The site on this bacterial GIY-YIG domain-containing protein posed a problem of mixed chemistry. A strand rich in leucine, isoleucine and tyrosine lay among helices and loops bearing charged and polar groups, so a nanobody had to cover greasy surface without burying those groups unpaired.

Target: MYYVYALKSSKNGDLYIGFARDLKKRVEQHNKGLSNYTKRYAPWLLIYYEAYRNKFDATKREKRLKLNHRAKEDLKLQITKSWGKQ

Starting nanobody: EVQLVESGGGLVQPGGSLRLSCAASGFTSSSDSWIGWVRRAPGKGEELVAYLHPGIGLTWYADSVKGRFTISADISKNTAYLQMNSLRVEDTAVYYCARQEVGTPTRPYREYWGQGTLVTVSS

Predicted starting complex, target first:
């Protein structure tokens, strides 16, 4: 499986879109601070993922979410809805 | 019906210990969720205190509580815990349990919060 995922920074609310084959290890790496940016804004909370059998489908989706303002905003609205406040 | 109920707050002296509990009901067991504790002190914003993602075995603690607080979960009881040791006056806050079910195309993202439990650390 190939994963496209979204993390939310608990420090500043930034949304990070990524691609990984091992989602669990990738989230762990982000929270260990593999880059200055990810370390500074840790912890990162996994809030969304999509699974694909085909790598090209996953990378196409990741690219769309990173580059297409409307697609990224639609995902943010889906994620930030209050439907689970009960 | 999904509910989170915190308990274990109260008044304690500096250096004391408390164990907060967060009992969840109406959840199905899932490794795709995270559990956390957020506190709000008087006159301050929210601070994420501790975070546990059971599916990936990740824990995280704020620097202000590292070495003093331990987050854990008993999946069989649908209950999360925050063990708070060596409490300080600055730990005084309302502590909220939070649970997040990670979203997928077939499962909506959901975020649940308890109503809070007051911890007061005072001589």
């Amino acid at each position: 499986m190939y994963y496209v995922y979204a993390l939310k920074s608990s420090k500043n609310g930034d949304l990070y879109i990524g691609f990984a084959r091992d989602l669990k290890k990738r989230v762990e790496q982000h929270n260990k601070g593999l880059s200055n940016y990810t370390k500074r804004y840790a912890p990162w909370l996994l809030i969304y993922y999509e699974a694909y059998r085909n790598k090209f489908d996953a990378t196409k989706r990741e690219k769309r979410l990173k580059l297409n303002h409307r697609a990224k905003e639609d995902l943010k609205l889906q994620i930030t809805k209050s439907w689970g406040k009960q | 019906e999904v509910q989170l109920v915190e308990s274990g707050g109260g008044l304690v002296q500096p250096g004391g210990s408390l164990r907060l509990s967060c009992a969840a009901s109406g959840f199905t067991s899932s490794s795709d969720s995270w559990i956390g504790w957020v506190r709000r002190a008087p006159g301050k914003g929210e601070e994420l205190v501790a975070y546990l993602h059971p599916g990936i075995g990740l824990t995280w603690y704020a620097d202000s509580v590292k070495g003093r607080f331990t987050i854990s979960a008993d999946i069989s009881k649908n209950t999360a815990y925050l063990q708070m040791n060596s409490l300080r006056v600055e730990d005084t806050a309302v502590y909220y349990c939070a649970r997040q079910e990670v979203g997928t195309p077939t499962r909506p993202y959901r975020e649940y919060w308890g109503q809070g439990t007051l911890v007061t650390v005072s001589s």

All structures and binding effects here came from computation, not measurement. Numbering is sequential along each chain and follows no antibody scheme. Each mutant was made from the best design so far, called the parent.

Initially, the binder's CDR3 lay along target Leu46 to Glu50, while CDR2 met the target helix from Lys24 to Asn31.

## Mutant 1

Y51F+Q100K+V102T was evaluated for its effect on binding, and the predicted call was neutral. In CDR2, Phe51 lost the tyrosine's contact with target Leu45, which CDR3 Lys100 picked up. Binder Thr102, similar in shape to valine, kept its packing and added a hydrogen bond to the target's Leu46 backbone. The pose shifted, and gains may have offset losses. The parent stayed.

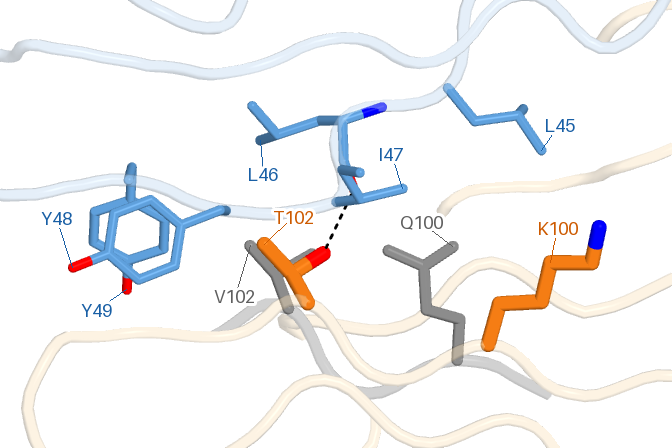
V102T and Q100K beside target Leu45 to Tyr49, with old side chains gray, new ones orange and target residues blue. Each close-up shows one of several predicted models, with close polar atoms joined by dashes; the text follows the consensus of the predictions, so the two can differ.

## Mutant 2

The Y112F variant kept its predicted affinity. CDR3 Tyr112 had only grazed target Gln86, and phenylalanine made no lasting contact, so the hydroxyl seemed to contribute little. The edit was not kept.

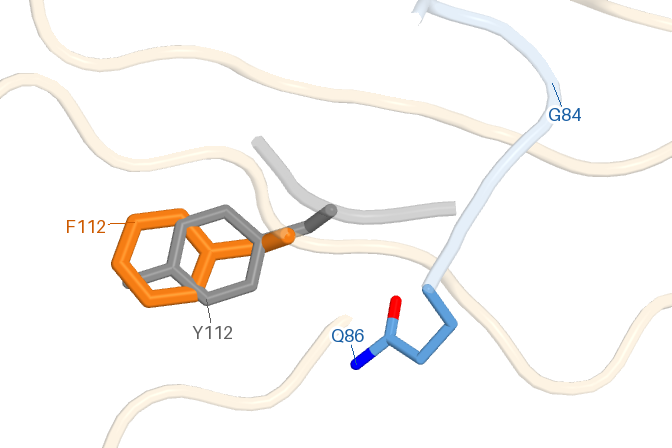
Y112F with target Gly84 and Gln86.

## Mutant 3

Modeling suggested that W34F+V102L+G103F+R107Y loosened binding relative to the parent. No reliable pose emerged, and the edits were dropped. In the parent, binder Trp34 had rested on target Leu45, Val102 had covered the strand, and Gly103 had made backbone hydrogen bonds with target Ile47 and Tyr49. Extra bulk at 102 and 103 may have obstructed that pairing.

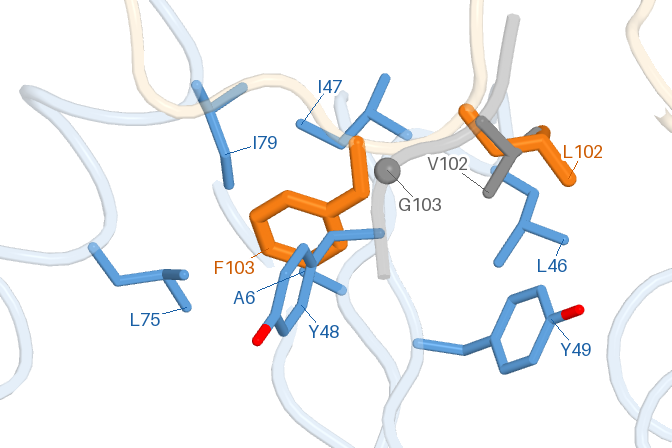
G103F and V102L laid onto the parent's pose, near target Leu46 to Tyr49.

## Mutant 4

W34V+Q100I+P105R, compared with the parent, was predicted to enhance affinity greatly. CDR1 Val34 merely brushed target Leu45, where tryptophan had packed. In CDR3, Ile100 replaced a scarcely engaged glutamine and settled against target Ile47, a nonpolar match. Arg105 lost proline's contact with target Tyr48 but stayed against the oppositely charged Glu50.

Elsewhere, binder Tyr51 gained hydrogen bonds to target Asn31 and the Trp44 backbone, while binder Asp32 lost its bond to target Tyr49. The smaller residue at 34 may have let CDR2 settle differently, though no edit was isolated. All three were carried forward.

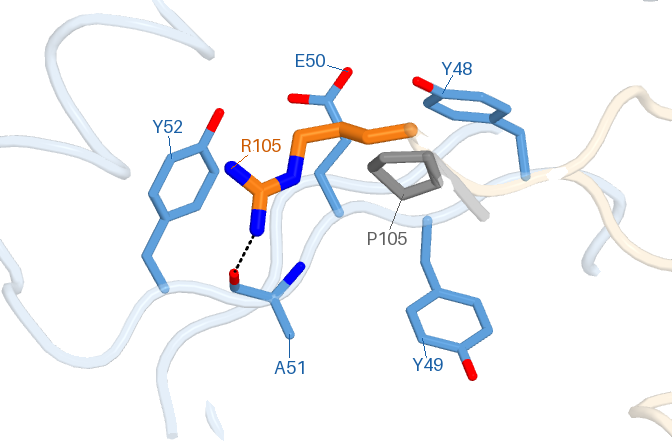
P105R with target Tyr48 to Tyr52.

## Mutant 5

For V102Y+G103N+R105Q+Y109T, the computed call on binding was strongly unfavorable. The mutant could not be placed with confidence and was discarded. These CDR3 positions had supplied strand packing, backbone pairing, a positive charge by target Glu50 and a ring over target Ile47 and Ile79. Disturbing any of them could have contributed.

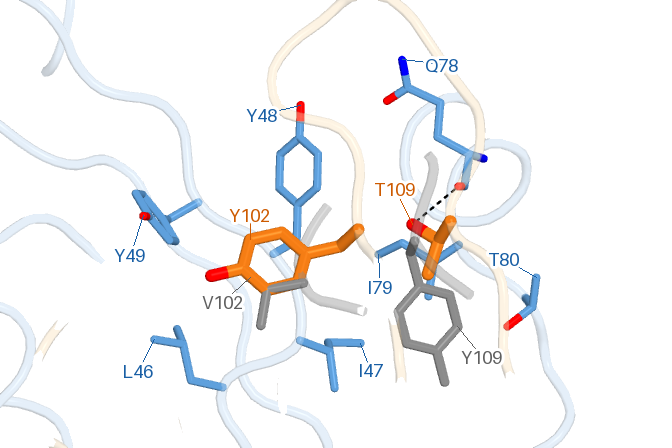
Y109T and V102Y with target Leu46 to Tyr49 and Gln78 to Thr80.

## Mutant 6

The I56H+V102T+G103N+Y109F variant lost much of its predicted affinity. It had no dependable pose, and the parent stood. Binder Ile56 had touched target Leu23 and Lys24, and binder Tyr109 had hydrogen-bonded to target Lys8. Since Thr102 had been tolerated in mutant 1, suspicion fell more on the other edits, particularly the loss of the strand-pairing glycine.

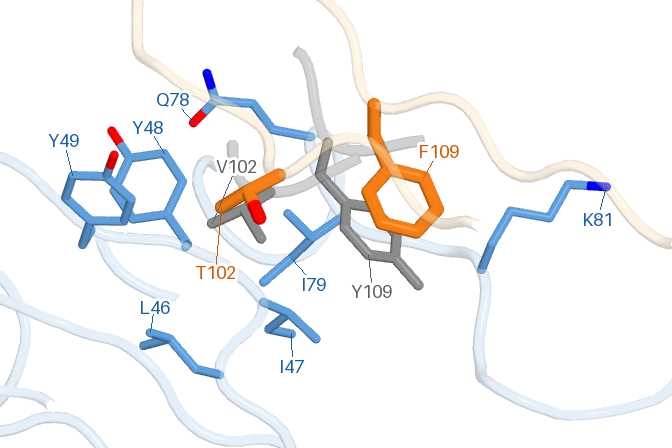
Y109F and V102T with target Leu46 to Tyr49, Gln78 and Ile79.

## Mutant 7

The modeled complex suggested that G57W+V102I+E111Q loosened binding sharply. CDR2 Trp57 kept the backbone hydrogen bond to target Lys24, and CDR3 Ile102 extended its packing to target Leu46. Binder Gln111 traded glutamate's salt bridge with target Lys8 and packing against Trp83 for a hydrogen bond to the Ser82 backbone. With other contacts also gained, these changes did not explain so large a drop. Nothing was kept.

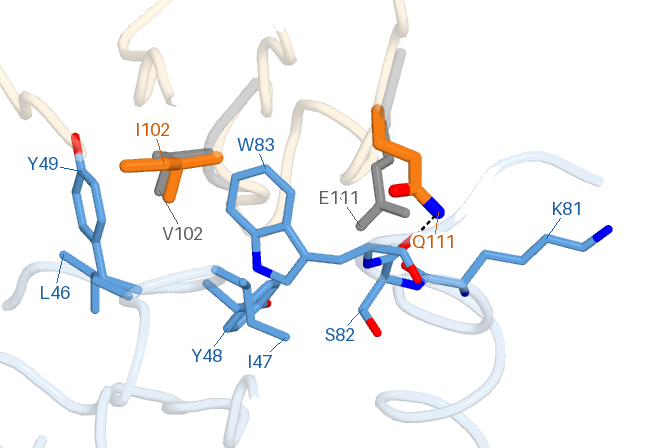
V102I and E111Q with target Leu46 to Tyr49 and Lys81 to Trp83.

## Mutant 8

I56E+I100Y+E111W was predicted to reduce affinity far below the parent's. It gave no trustworthy pose and was set aside. Binder Glu56 introduced a charge where isoleucine had met target Leu23 and Lys24, while large rings replaced the binder side chains facing target Ile47 and Trp83. Charge burial or crowding were possible causes.

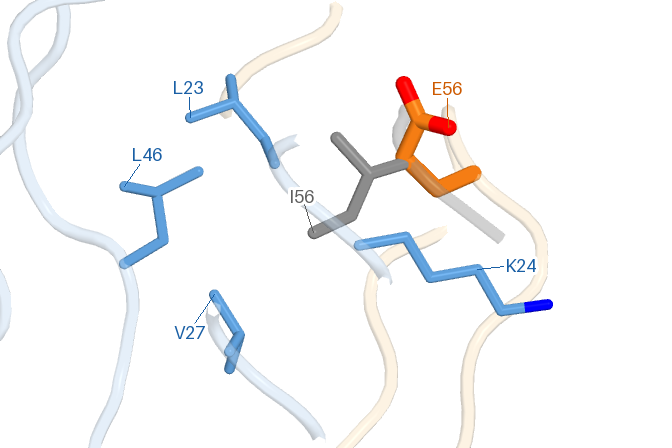
I56E laid onto the parent's pose, with target Leu23, Lys24, Val27 and Leu46.

## Mutant 9

L58F+I100Y+R105Q+Y109G was evaluated, and the predicted effect on binding was strongly unfavorable. CDR2 Phe58 exchanged target Val27 for Asn31. Binder Tyr100 gained contacts, including a hydrogen bond to the target's Ile47 backbone, but Gly109 gave up tyrosine's cover of target Ile47 and Ile79. Binder Gln105 met target Glu50 without a complementary charge, and polar links to target Lys8 and Lys24 disappeared. Together, the losses apparently outweighed the gains, and the parent remained.

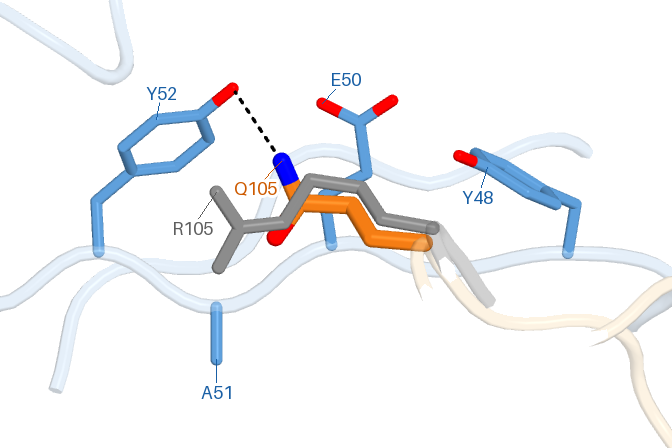
R105Q with target Tyr48, Glu50, Ala51 and Tyr52.

## Mutant 10

The Y109P variant gained predicted affinity. CDR3 Tyr109 had bonded to target Lys8 and lain over Ile47 and Ile79, whereas proline sat against target Leu75, Gln78 and Ile79. Its compact ring may have suited that helix end or steadied the loop. Binder Val34 also reached target Trp83, binder Asp32 regained its bond to target Tyr49, and framework Glu46 paired backbones with target Lys85. The salt bridge from binder Glu111 to target Lys8 vanished, so it appeared dispensable. This became the parent.

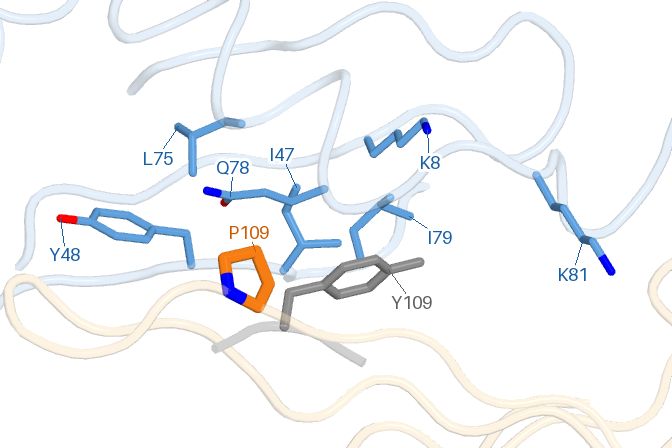
Y109P with target Lys8, Ile47, Leu75, Gln78 and Ile79.

## Mutant 11

Modeling suggested that I35Y+I56Y+L58W+G103T greatly loosened binding. No convincing pose was found, and the edits were dropped. Binder Ile56 and Leu58 had fitted against the target helix at Leu23, Lys24, Val27 and Glu28. Aromatic replacements may have been too large, or branched Thr103 may have disrupted the backbone pairing.

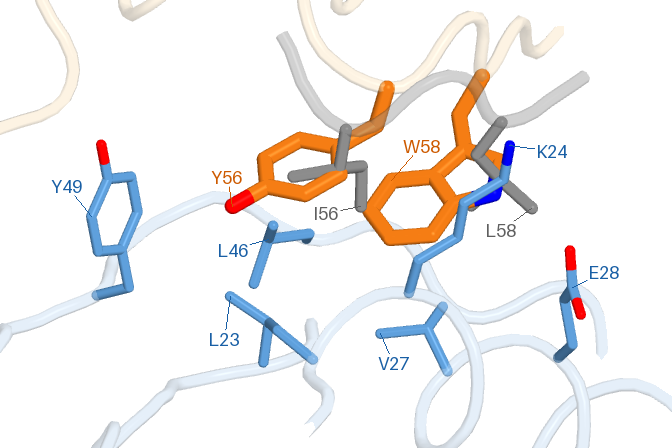
L58W and I56Y with target Leu23, Lys24, Val27 and Glu28.

## Mutant 12

P108H+P109Y+R110F, compared with the parent, was predicted to reduce affinity severely. Both CDR3 prolines had rested on target Gln78. In a shifted pose, binder His108 skimmed target Lys8, Tyr109 met target Ser10, and Phe110 found no consistent partner. Binder Ile100 also lost target Ile79, suggesting that the original stretch had helped position the loop. The parent was retained.

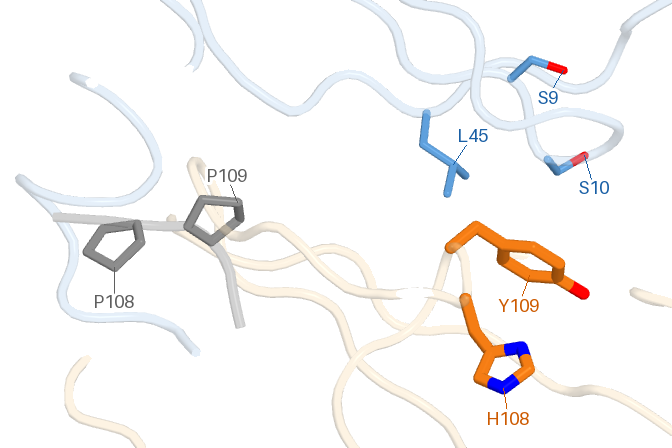
P109Y and P108H with target Ser9, Ser10 and Leu45, the parent laid onto the new pose.

## Mutant 13

For E101R, the computed call on binding was neutral. CDR3 Glu101 had only brushed target Ile47, and arginine held no stable contact, which probably explained why reversing the charge mattered so little. It was not adopted.

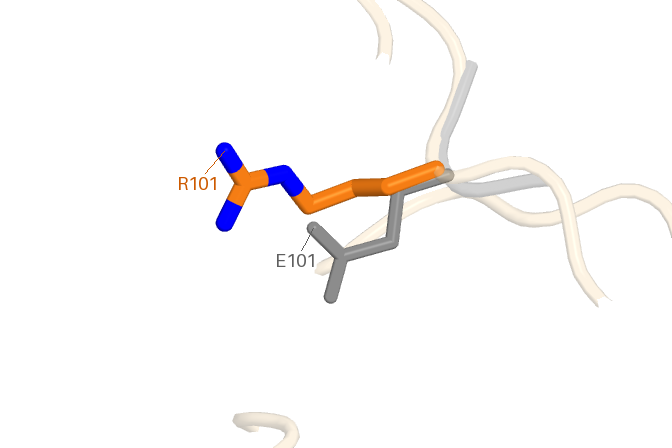
E101R, with no target residue near enough to draw.

## Mutant 14

The V34F+I35F+G103F+R110F variant suffered a large loss of predicted affinity. Its placement was uncertain, and it was discarded. Binder Ile35 and Arg110 had been marginal contacts, but Val34 had packed against target Trp83 and Gly103 had paired with the target strand. Phenyl rings may have crowded those closer approaches.

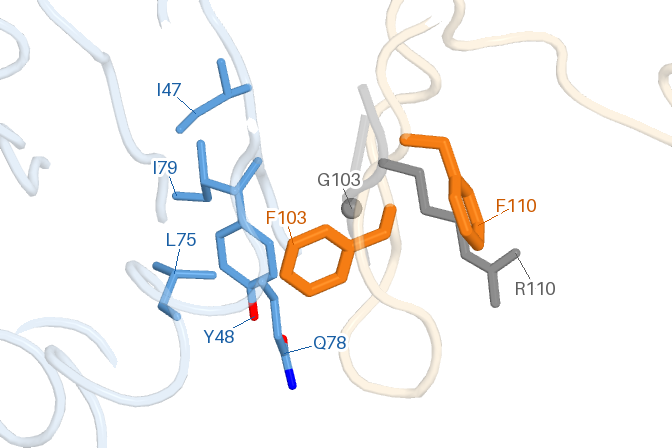
G103F and R110F with target Ile47, Tyr48, Leu75, Gln78 and Ile79.

## Mutant 15

The modeled complex suggested that D32N+L52I+I56L+E101I tightened binding relative to the parent. CDR1 Asn32 packed against target Tyr49 where aspartate had hydrogen-bonded, and CDR2 Leu56 kept target Leu23 but released Lys24. Binder Ile52 and Ile101 made no sustained contact. Elsewhere, binder Val34 gained target Leu46 and binder Ile100 gained target Leu45, so the benefit may have come indirectly, through nonpolar packing. The four edits were carried forward, their separate contributions unknown.

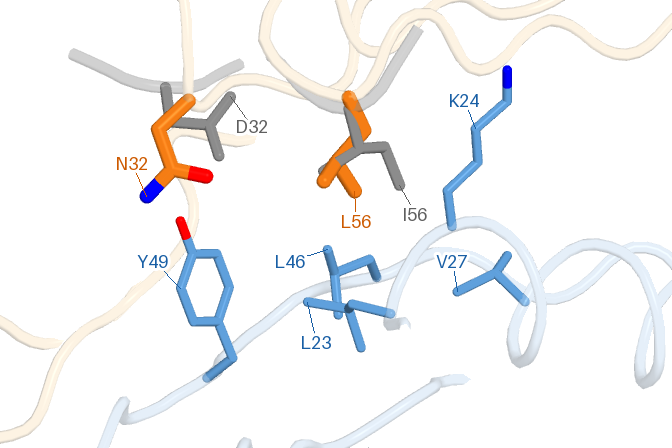
I56L and D32N with target Leu23, Lys24, Val27, Leu46 and Tyr49.

## Mutant 16

L56G+I100T+V102N was predicted to reduce affinity greatly against the parent. It yielded no reliable pose and was dropped. Binder Leu56 had covered target Leu23, Ile100 had spanned target Leu45, Ile47, Ile79 and Trp83, and Val102 had lain along the strand. Smaller or polar replacements probably gave up much of that hydrophobic burial.

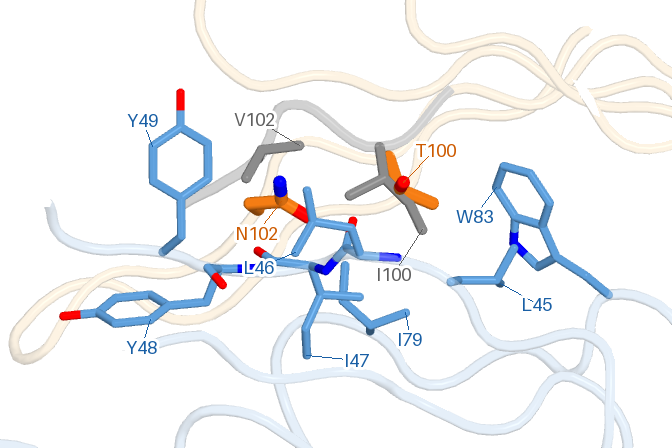
V102N and I100T laid onto the parent's pose, with target Leu45 to Tyr49, Ile79 and Trp83.

## What the predictions favored

The best design was mutant 15, carrying D32N+W34V+L52I+I56L+Q100I+E101I+P105R+Y109P. It had a confidently modeled interface and was predicted to bind far better than the start.

Final nanobody: EVQLVESGGGLVQPGGSLRLSCAASGFTSSSNSVIGWVRRAPGKGEELVAYIHPGLGLTWYADSVKGRFTISADISKNTAYLQMNSLRVEDTAVYYCARIIVGTRTRPPREYWGQGTLVTVSS

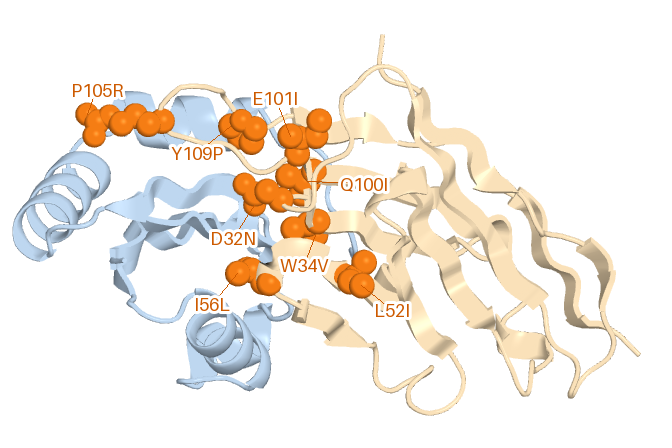
The final complex, with the target pale blue, the binder pale orange and side chains differing from the start as orange spheres.

The predictions favored a CDR3 paired through Gly103 with the backbone of target Ile47 and Tyr49. Around it, they favored modest aliphatic side chains: binder Val34, Ile100 and Val102 over the strand and target Trp83, binder Leu56 and Leu58 on the helix, and binder Pro109 against target Leu75, Gln78 and Ile79. Only that proline's benefit was shown by a single edit. Polar partners completed the interface, with binder Tyr51 bonding to target Asn31 and Trp44, binder Arg105 forming a salt bridge with target Glu50 despite nearby target Arg61, and binder Glu111 bonding to target Thr80, Lys81 and Trp83.

The predictions argued against replacing binder Gly103, since every such mutant lacked a reliable pose, although all carried other edits. With the same caveat, they disfavored large rings at binder positions 56, 58, 100 and 102, and stripping several nonpolar contacts at once. Single edits at the peripheral binder positions 101 and 112 made little predicted difference.